Reading a nanobody interface with YcfA

The starting design is a nanobody whose three binding loops, CDR1 to CDR3, rest against helices and loops of YcfA, a putative RNA binding protein of the HicA-like family from Actinomycetes.

Target: MGSRWPSVNAPKMLRLLQKLGYVITRQNGSHRYLQAEGHGVIIFAFHDSATIAPHIVRKILIRDVGLTIDEAWEVLKHV

Starting nanobody: EVQLVESGGGLVQAGGSLGLSCSASGLTSGILYAGWYRQAPGKQREFVARIYLGGFEFYADTVKGRFTISRDNAKNTVYLQMNSLKPEDTAVYYCSSRVKRGKEYWGQGTLVTVSS

Predicted structure:
């Protein structure tokens, strides 16, 4: 597997975050607020038609969720 | 503080089954996943299975189809059901849990011996 991060469409990324334990707790328009027990809130500000750029996919999984790079690659294979 | 305690290890015949459990205490926030690793004598510790908070399950290729990880949120317990056991599954099995920002906790291990 190469070192390039994939782009991910917004519905698939949302489903991935929910499989990691995040639930939608509030929604204002296209802004969905995702929360997991003991974790900070992720503001998911993407329309369902959007494709999330590779660097943003990386940021969400590493910085926001707190996965290691290997863990992020593991869960992305499911997408 | 944080304690992970494995149980269920023992001696089992090849082709047999064994269930492991891991009880967690002291974990209050930031849990990403729980899982199982194993270490055979003279070998490196290797990944066996992992279950994320939302139910994502991942398995090492060597155990896929034979082992099943699950969790009981009410009991704060993670299970590893091992079926179709082989002598090469003989190892000390360790429960682990990772919290946000790289903090990882480990149990003391439970020995599984699979005889031919």
């Amino acid at each position: 597997m190469g070192s390039r991060w994939p782009s991910v469409n917004a519905p698939k990324m949302l489903r991935l975050l929910q499989k990691l334990g995040y639930v939608i707790t509030r929604q204002n328009g296209s802004h969905r607020y995702l929360q997991a027990e003991g974790h900070g809130v992720i503001i998911f500000a993407f329309h369902d038609s959007a494709t999330i750029a590779p660097h943003i996919v990386r940021k969400i999984l590493i910085r926001d969720v707190g996965l290691t790079i290997d863990e992020a690659w593991e869960v992305l294979k499911h997408v | 503080e944080v304690q992970l305690v494995e149980s269920g290890g023992g001696l089992v015949q090849a082709g047999g089954s064994l269930g492991l459990s891991c009880s967690a205490s002291g974990l209050t926030s930031g849990i990403l996943y729980a899982g199982w690793y194993r270490q055979a004598p003279g070998k490196q510790r290797e990944f066996v299975a992992r279950i994320y908070l939302g139910g994502f399950e991942f398995y090492a290729d060597t155990v896929k189809g034979r082992f099943t990880i699950s969790r009981d949120n009410a009991k704060n317990t993670v299970y590893l059901q091992m079926n179709s056991l082989k002598p090469e599954d003989t190892a000390v099995y360790y429960c682990s849990s990772r919290v946000k920002r790289g903090k990882e906790y480990w149990g003391q291990g439970t020995l599984v011996t699979v005889s031919s």

Numbering runs sequentially along each chain, without an antibody scheme. CDR1 lies along the target loop at G38 and H39, CDR2 covers helical residues including K19, E74 and V75, and CDR3 reaches target G66 and E71. All structures and outcomes here are computed, not measured. Each candidate mutates the reference, the best nanobody so far, and its mutations carry forward only if it becomes the reference.

Problem: Binder F58, in CDR2, rests on target E74 and V75. Is the prediction for F58L a gain, a loss or no change?

Solution: Essentially no change. Leucine leans on target H78 instead, while binder R50 and Y52 lose their bonds to E74, and binder G30 its bond to target G38. The contacts do not explain why this costs so little.

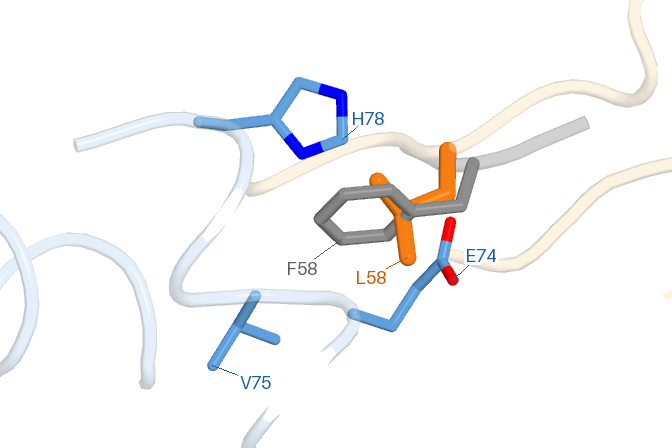
F58L beside target E74, V75 and H78, with the old side chain gray, the new one orange and target residues blue. These views use one predicted model apiece and draw its polar contacts as dashes; only those that persist from model to model count as bonds in the text.

Problem: Binder S29, in CDR1, touches target G38. Suppose we introduce S29N: what happens to predicted binding?

Solution: It stays put. Asparagine keeps the contact, so either small polar residue seems to serve.

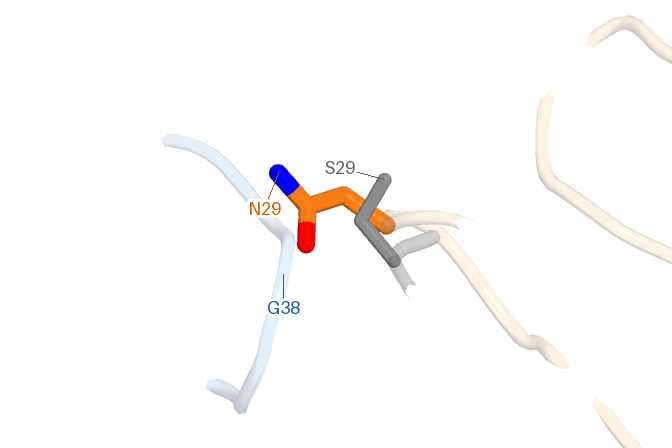
S29N beside target G38.

Problem: Binder G54, in CDR2, hydrogen-bonds to target K19, backbone to backbone. What does G54Y do to modelled binding?

Solution: It impairs it, and no reliable pose emerges. This close approach may depend on glycine's small size or backbone freedom.

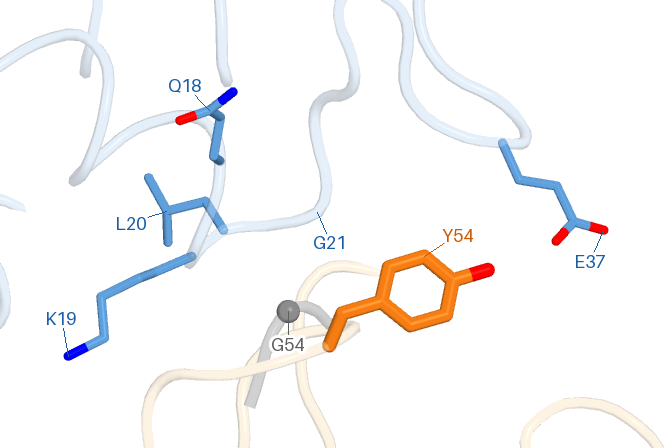
G54Y near target K19, L20 and G21.

Problem: Binder R98, in CDR3, lies against target E71, forms a salt bridge with it and hydrogen-bonds to the target G66 backbone. If the reference acquires R98P, which way would predicted binding move?

Solution: Sharply downward, with no dependable pose. Proline can supply neither interaction and may also distort the loop.

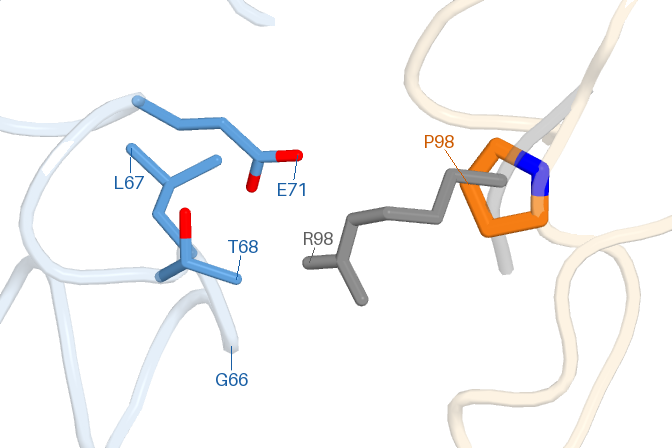
R98P laid onto the reference pose, near target G66 and E71.

Problem: Binder G55, in CDR2, grazes target K19, while R98 holds target G66 and E71. Does G55Q with R98A raise predicted binding?

Solution: It doesn't; it lowers it greatly, leaving the pose uncertain. Losing arginine is a plausible cause, though the glutamine may contribute.

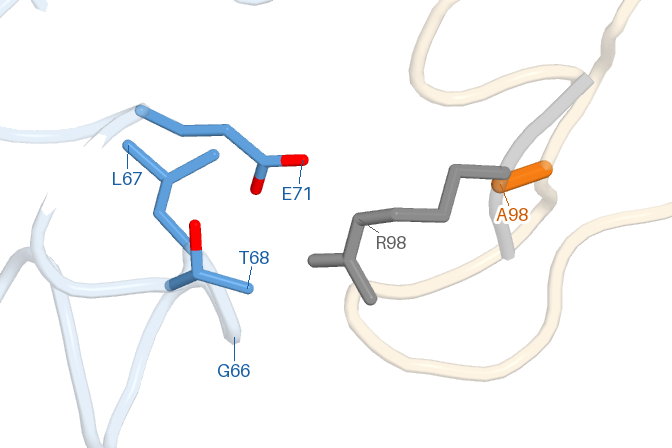
R98A laid onto the reference pose, near target G66 and E71.

Problem: In CDR1, binder G30 bonds to the target G38 backbone, and L32 nestles against target H39 and L67. Does G30N with L32T bring stronger predicted binding than the reference has?

Solution: No, it weakens. Both new residues only skim the target, and backbone bonds from binder I31 to H39 and binder G54 to K19 disappear. Either mutation could have unseated the loop.

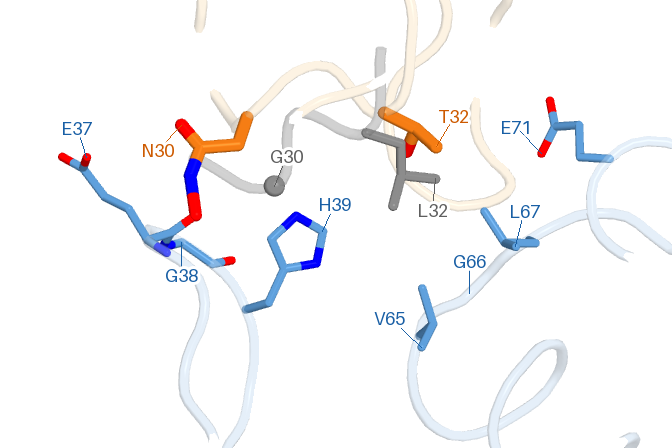
G30N and L32T near target G38, H39 and L67.

Problem: Binder L32 contacts target H39 and L67, and R50, in CDR2, forms a salt bridge with target E74. Should we expect gain, loss or no change from L32I with R50E?

Solution: A large predicted loss, without a trustworthy pose. Glutamate would probably repel E74, but isoleucine's share is unknown.

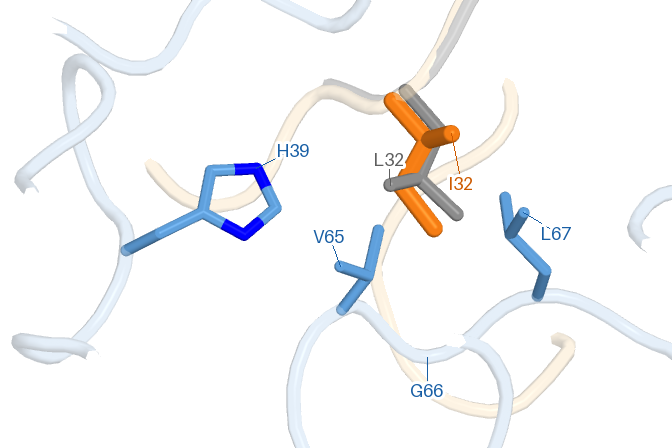
L32I near target H39 and L67.

Problem: Suppose we introduce R50M alone, at the binder's salt bridge to target E74. What happens to predicted binding?

Solution: It decreases steeply, and the pose is again unresolved. Methionine is long but neutral, which suggests that the positive charge matters.

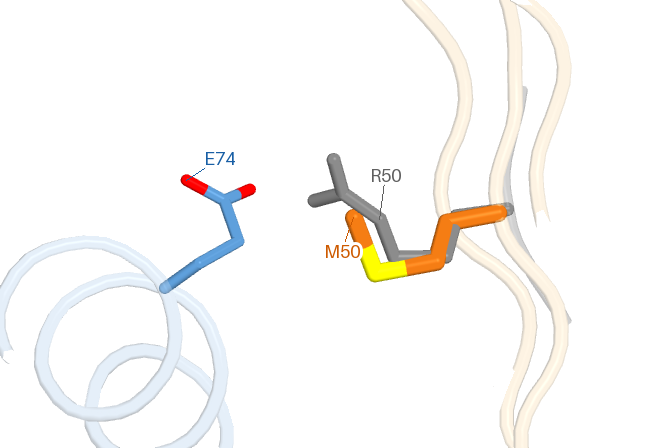
R50M near target E74.

Problem: Binder L53, in CDR2, sits against target G21. What does L53G do to modelled binding?

Solution: It leaves it about unchanged. Glycine only brushes target K19, L20 and G21, while binder G30 trades its bond to target G38 for bonds to E37 and H39. The leucine seems dispensable, or the shift compensates.

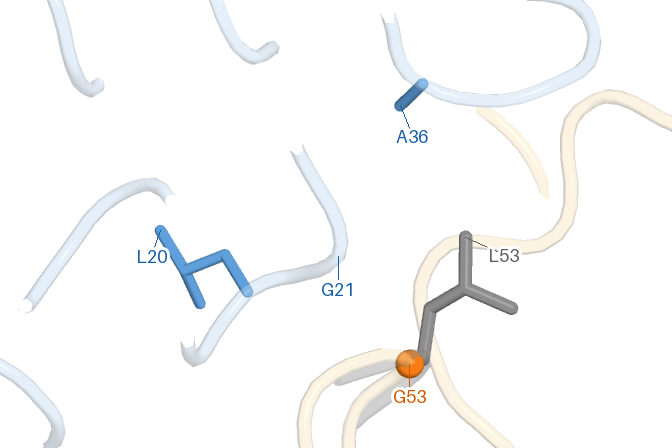
L53G near target L20, G21 and A36.

Problem: Binder I31, in CDR1, bonds through its backbone to target H39, and G55 grazes target K19. With I31T and G55A, which way would predicted binding move?

Solution: Downward. Alanine still grazes K19, but H39 loses both the hydrogen bond and its contact with binder K100. This pair alone cannot tell us which mutation is responsible.

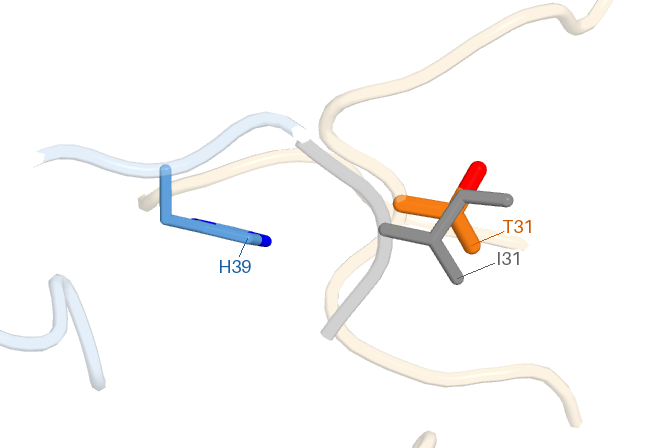
I31T, from the double mutant, beside target H39.

Problem: Binder Y52, in CDR2, lies on target L20 and V75 and hydrogen-bonds to E74. Does Y52F raise predicted binding?

Solution: It doesn't; it lowers it. The ring keeps its hydrophobic partners and adds target L67, and binder G30 gains a bond to target H39. These apparently cannot replace the hydroxyl's bond to E74.

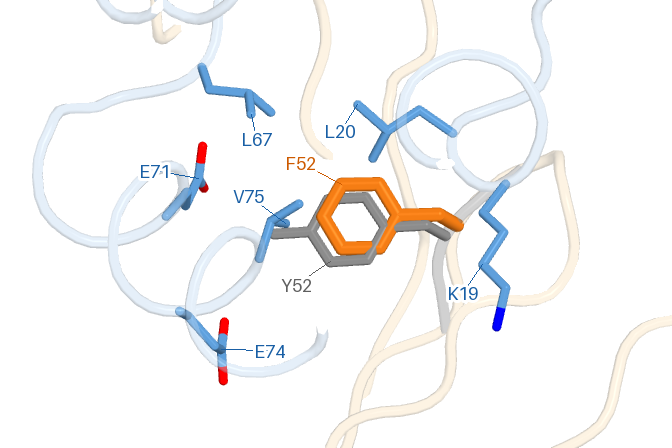
Y52F among target L20, L67, E74 and V75.

Problem: Return to binder I31 and its backbone bond to target H39. Does I31T alone bring stronger predicted binding?

Solution: No; it roughly matches the reference. The bond survives, as a main-chain interaction can. The earlier loss therefore points to G55A, alone or in combination.

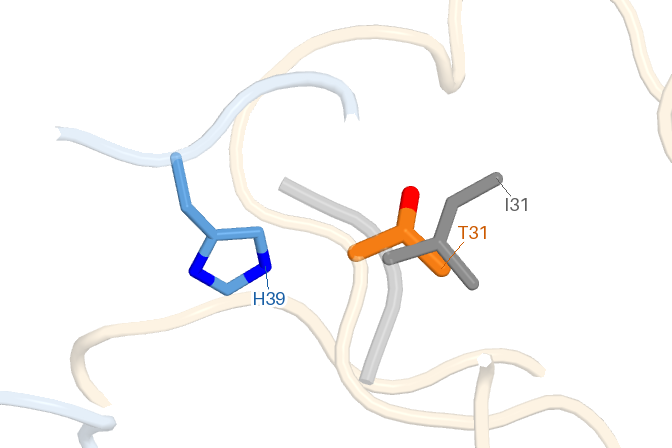
I31T alone, beside target H39.

Problem: Binder G54 pairs with the backbone of target K19. Is the prediction for G54Q a gain, a loss or no change?

Solution: A loss, with no convincing pose. Flexible glutamine fares like bulky tyrosine, strengthening the inference that this turn needs glycine.

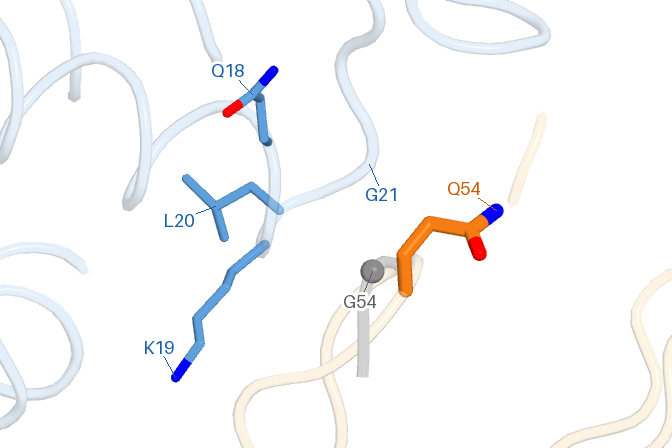
G54Q near target Q18, K19 and L20.

Problem: Binder F56, in CDR2, contacts target L16, K19, V75 and H78. Suppose we introduce F56L: what happens to predicted binding?

Solution: It increases, and this candidate becomes the reference. Leucine gives up L16, keeps the other partners and adds a backbone hydrogen bond to K19. A smaller hydrophobic group probably lets the loop settle closer.

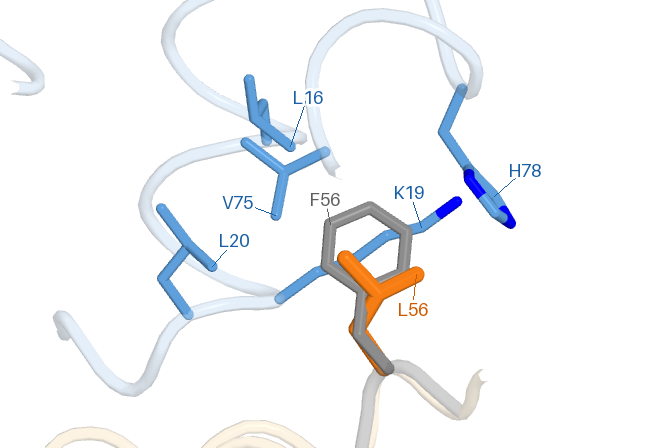
F56L among target L16, K19, V75 and H78.

Problem: In this reference, binder L32 touches target H39, V65 and L67, and G55 bonds to the target K19 backbone. What does L32A with G55T do to modelled binding?

Solution: It impairs it severely. Threonine keeps its backbone bond, but alanine scarcely reaches H39. Binder Y33 loses its bond to target E71, and binder G54 its bond to K19. A hollow left by leucine and a crowded turn are both possible causes.

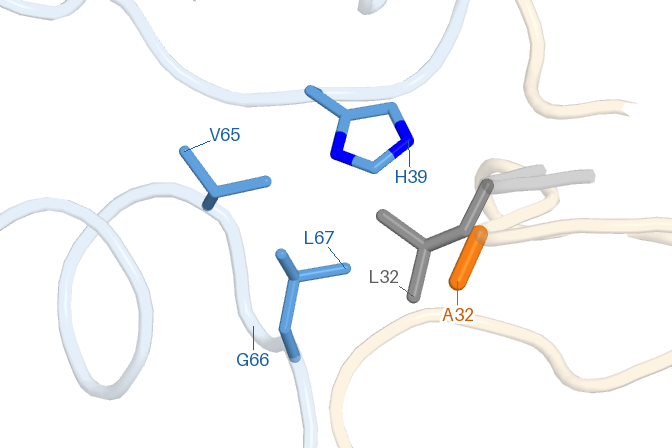
L32A near target H39, V65 and L67.

Problem: Binder E57, in CDR2, has no stable target contact, and F58 rests on target E74 and V75. With E57P and F58N, which way would predicted binding move?

Solution: Upward, and the reference now carries both alongside F56L. Asparagine hydrogen-bonds to E74, binder Y52 also settles against E74, and proline brushes target H78. Asparagine may suit the carboxylate, while proline may stiffen the loop and removes a negative charge; we cannot divide the credit.

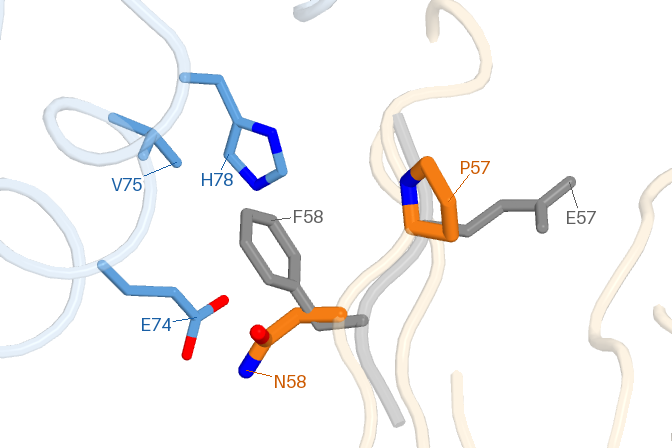
E57P and F58N near target E74, V75 and H78.

Problem: Binder L32 still meets target H39, V65 and L67, and G55 the target K19 backbone. Does L32R with G55S raise predicted binding?

Solution: It doesn't; it falls a long way, and no pose is secure. A charge probably fits this largely hydrophobic patch poorly, though serine may also disturb the turn.

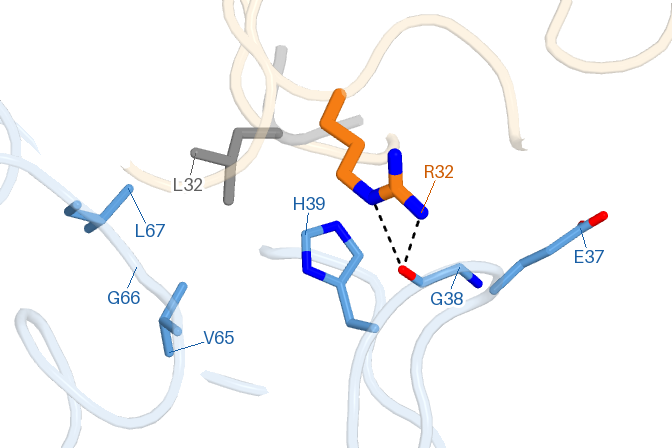
L32R near target H39, V65 and L67.

Problem: Binder G54 bonds to target K19, and R98 to target G66 and E71. Does G54P with R98N bring stronger predicted binding?

Solution: No, it weakens greatly, with no credible pose. Proline restricts the backbone and lacks an amide hydrogen, while asparagine lacks arginine's reach and charge. Either could be enough.

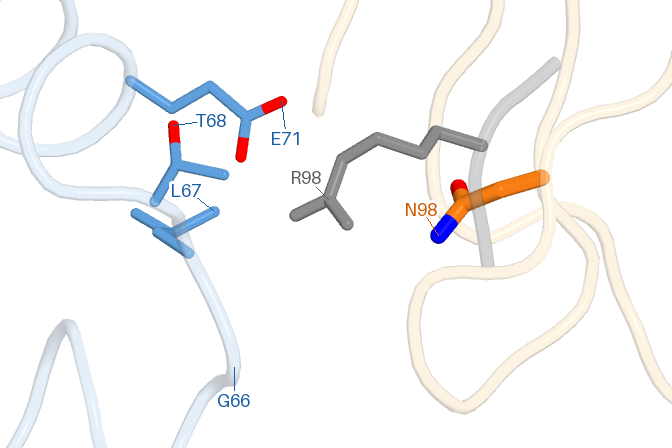
R98N laid onto the reference pose, near target G66 and E71.

Problem: Binder G30 bonds to the target G38 backbone. K100, in CDR3, lies along target H39, V65 and G66 and bonds to the D64 backbone. Is the prediction for G30L with K100N a gain, a loss or no change?

Solution: A large loss. Leucine touches G38 without the hydrogen bond, asparagine hardly reaches lysine's partners, and binder I31 loses its bond to H39. A new backbone bond from binder R101 to target G66 apparently cannot compensate, and either mutation may be to blame.

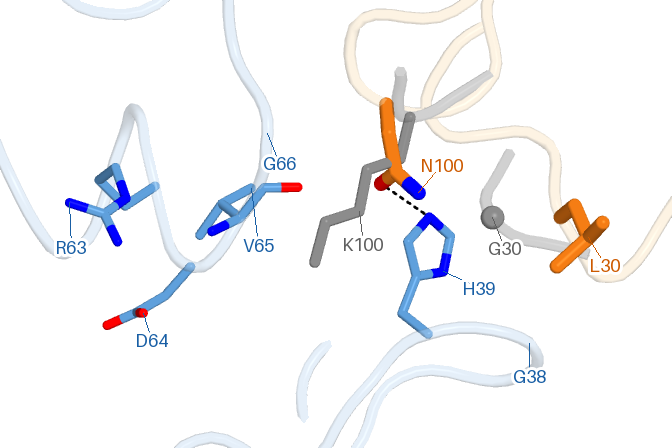
G30L and K100N near target G38, H39, D64 and G66.

The best design overall carries F56L, E57P and F58N. It is predicted to bind far better than the start, with a confidently modelled interface.

Final nanobody: EVQLVESGGGLVQAGGSLGLSCSASGLTSGILYAGWYRQAPGKQREFVARIYLGGLPNYADTVKGRFTISRDNAKNTVYLQMNSLKPEDTAVYYCSSRVKRGKEYWGQGTLVTVSS

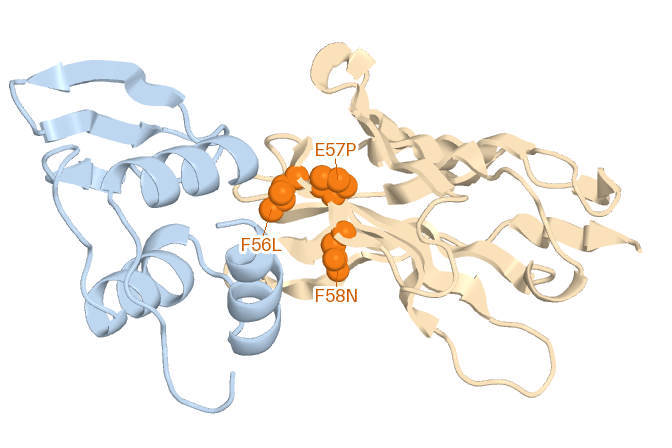
The final complex, with the target pale blue, the binder pale orange and side chains that differ from the start as orange spheres.

What does this target want? The predictions favor positive and hydrogen-bonding partners for its acidic helix: binder R98 and Y33 at target E71, and binder R50, Y52 and N58 at target E74, with N58 tested only alongside P57. They favor leucine over phenylalanine at binder position 56, against target K19, V75 and H78, and glycine at 54, where the backbones meet. On less direct evidence, they favor keeping binder G30 and G55, hydrophobic L32 and the long K100. Binder positions 29, 31 and 53 tolerate the changes tried. Avoid removing either arginine's charge, dropping the Y52 hydroxyl or crowding the CDR2 glycines.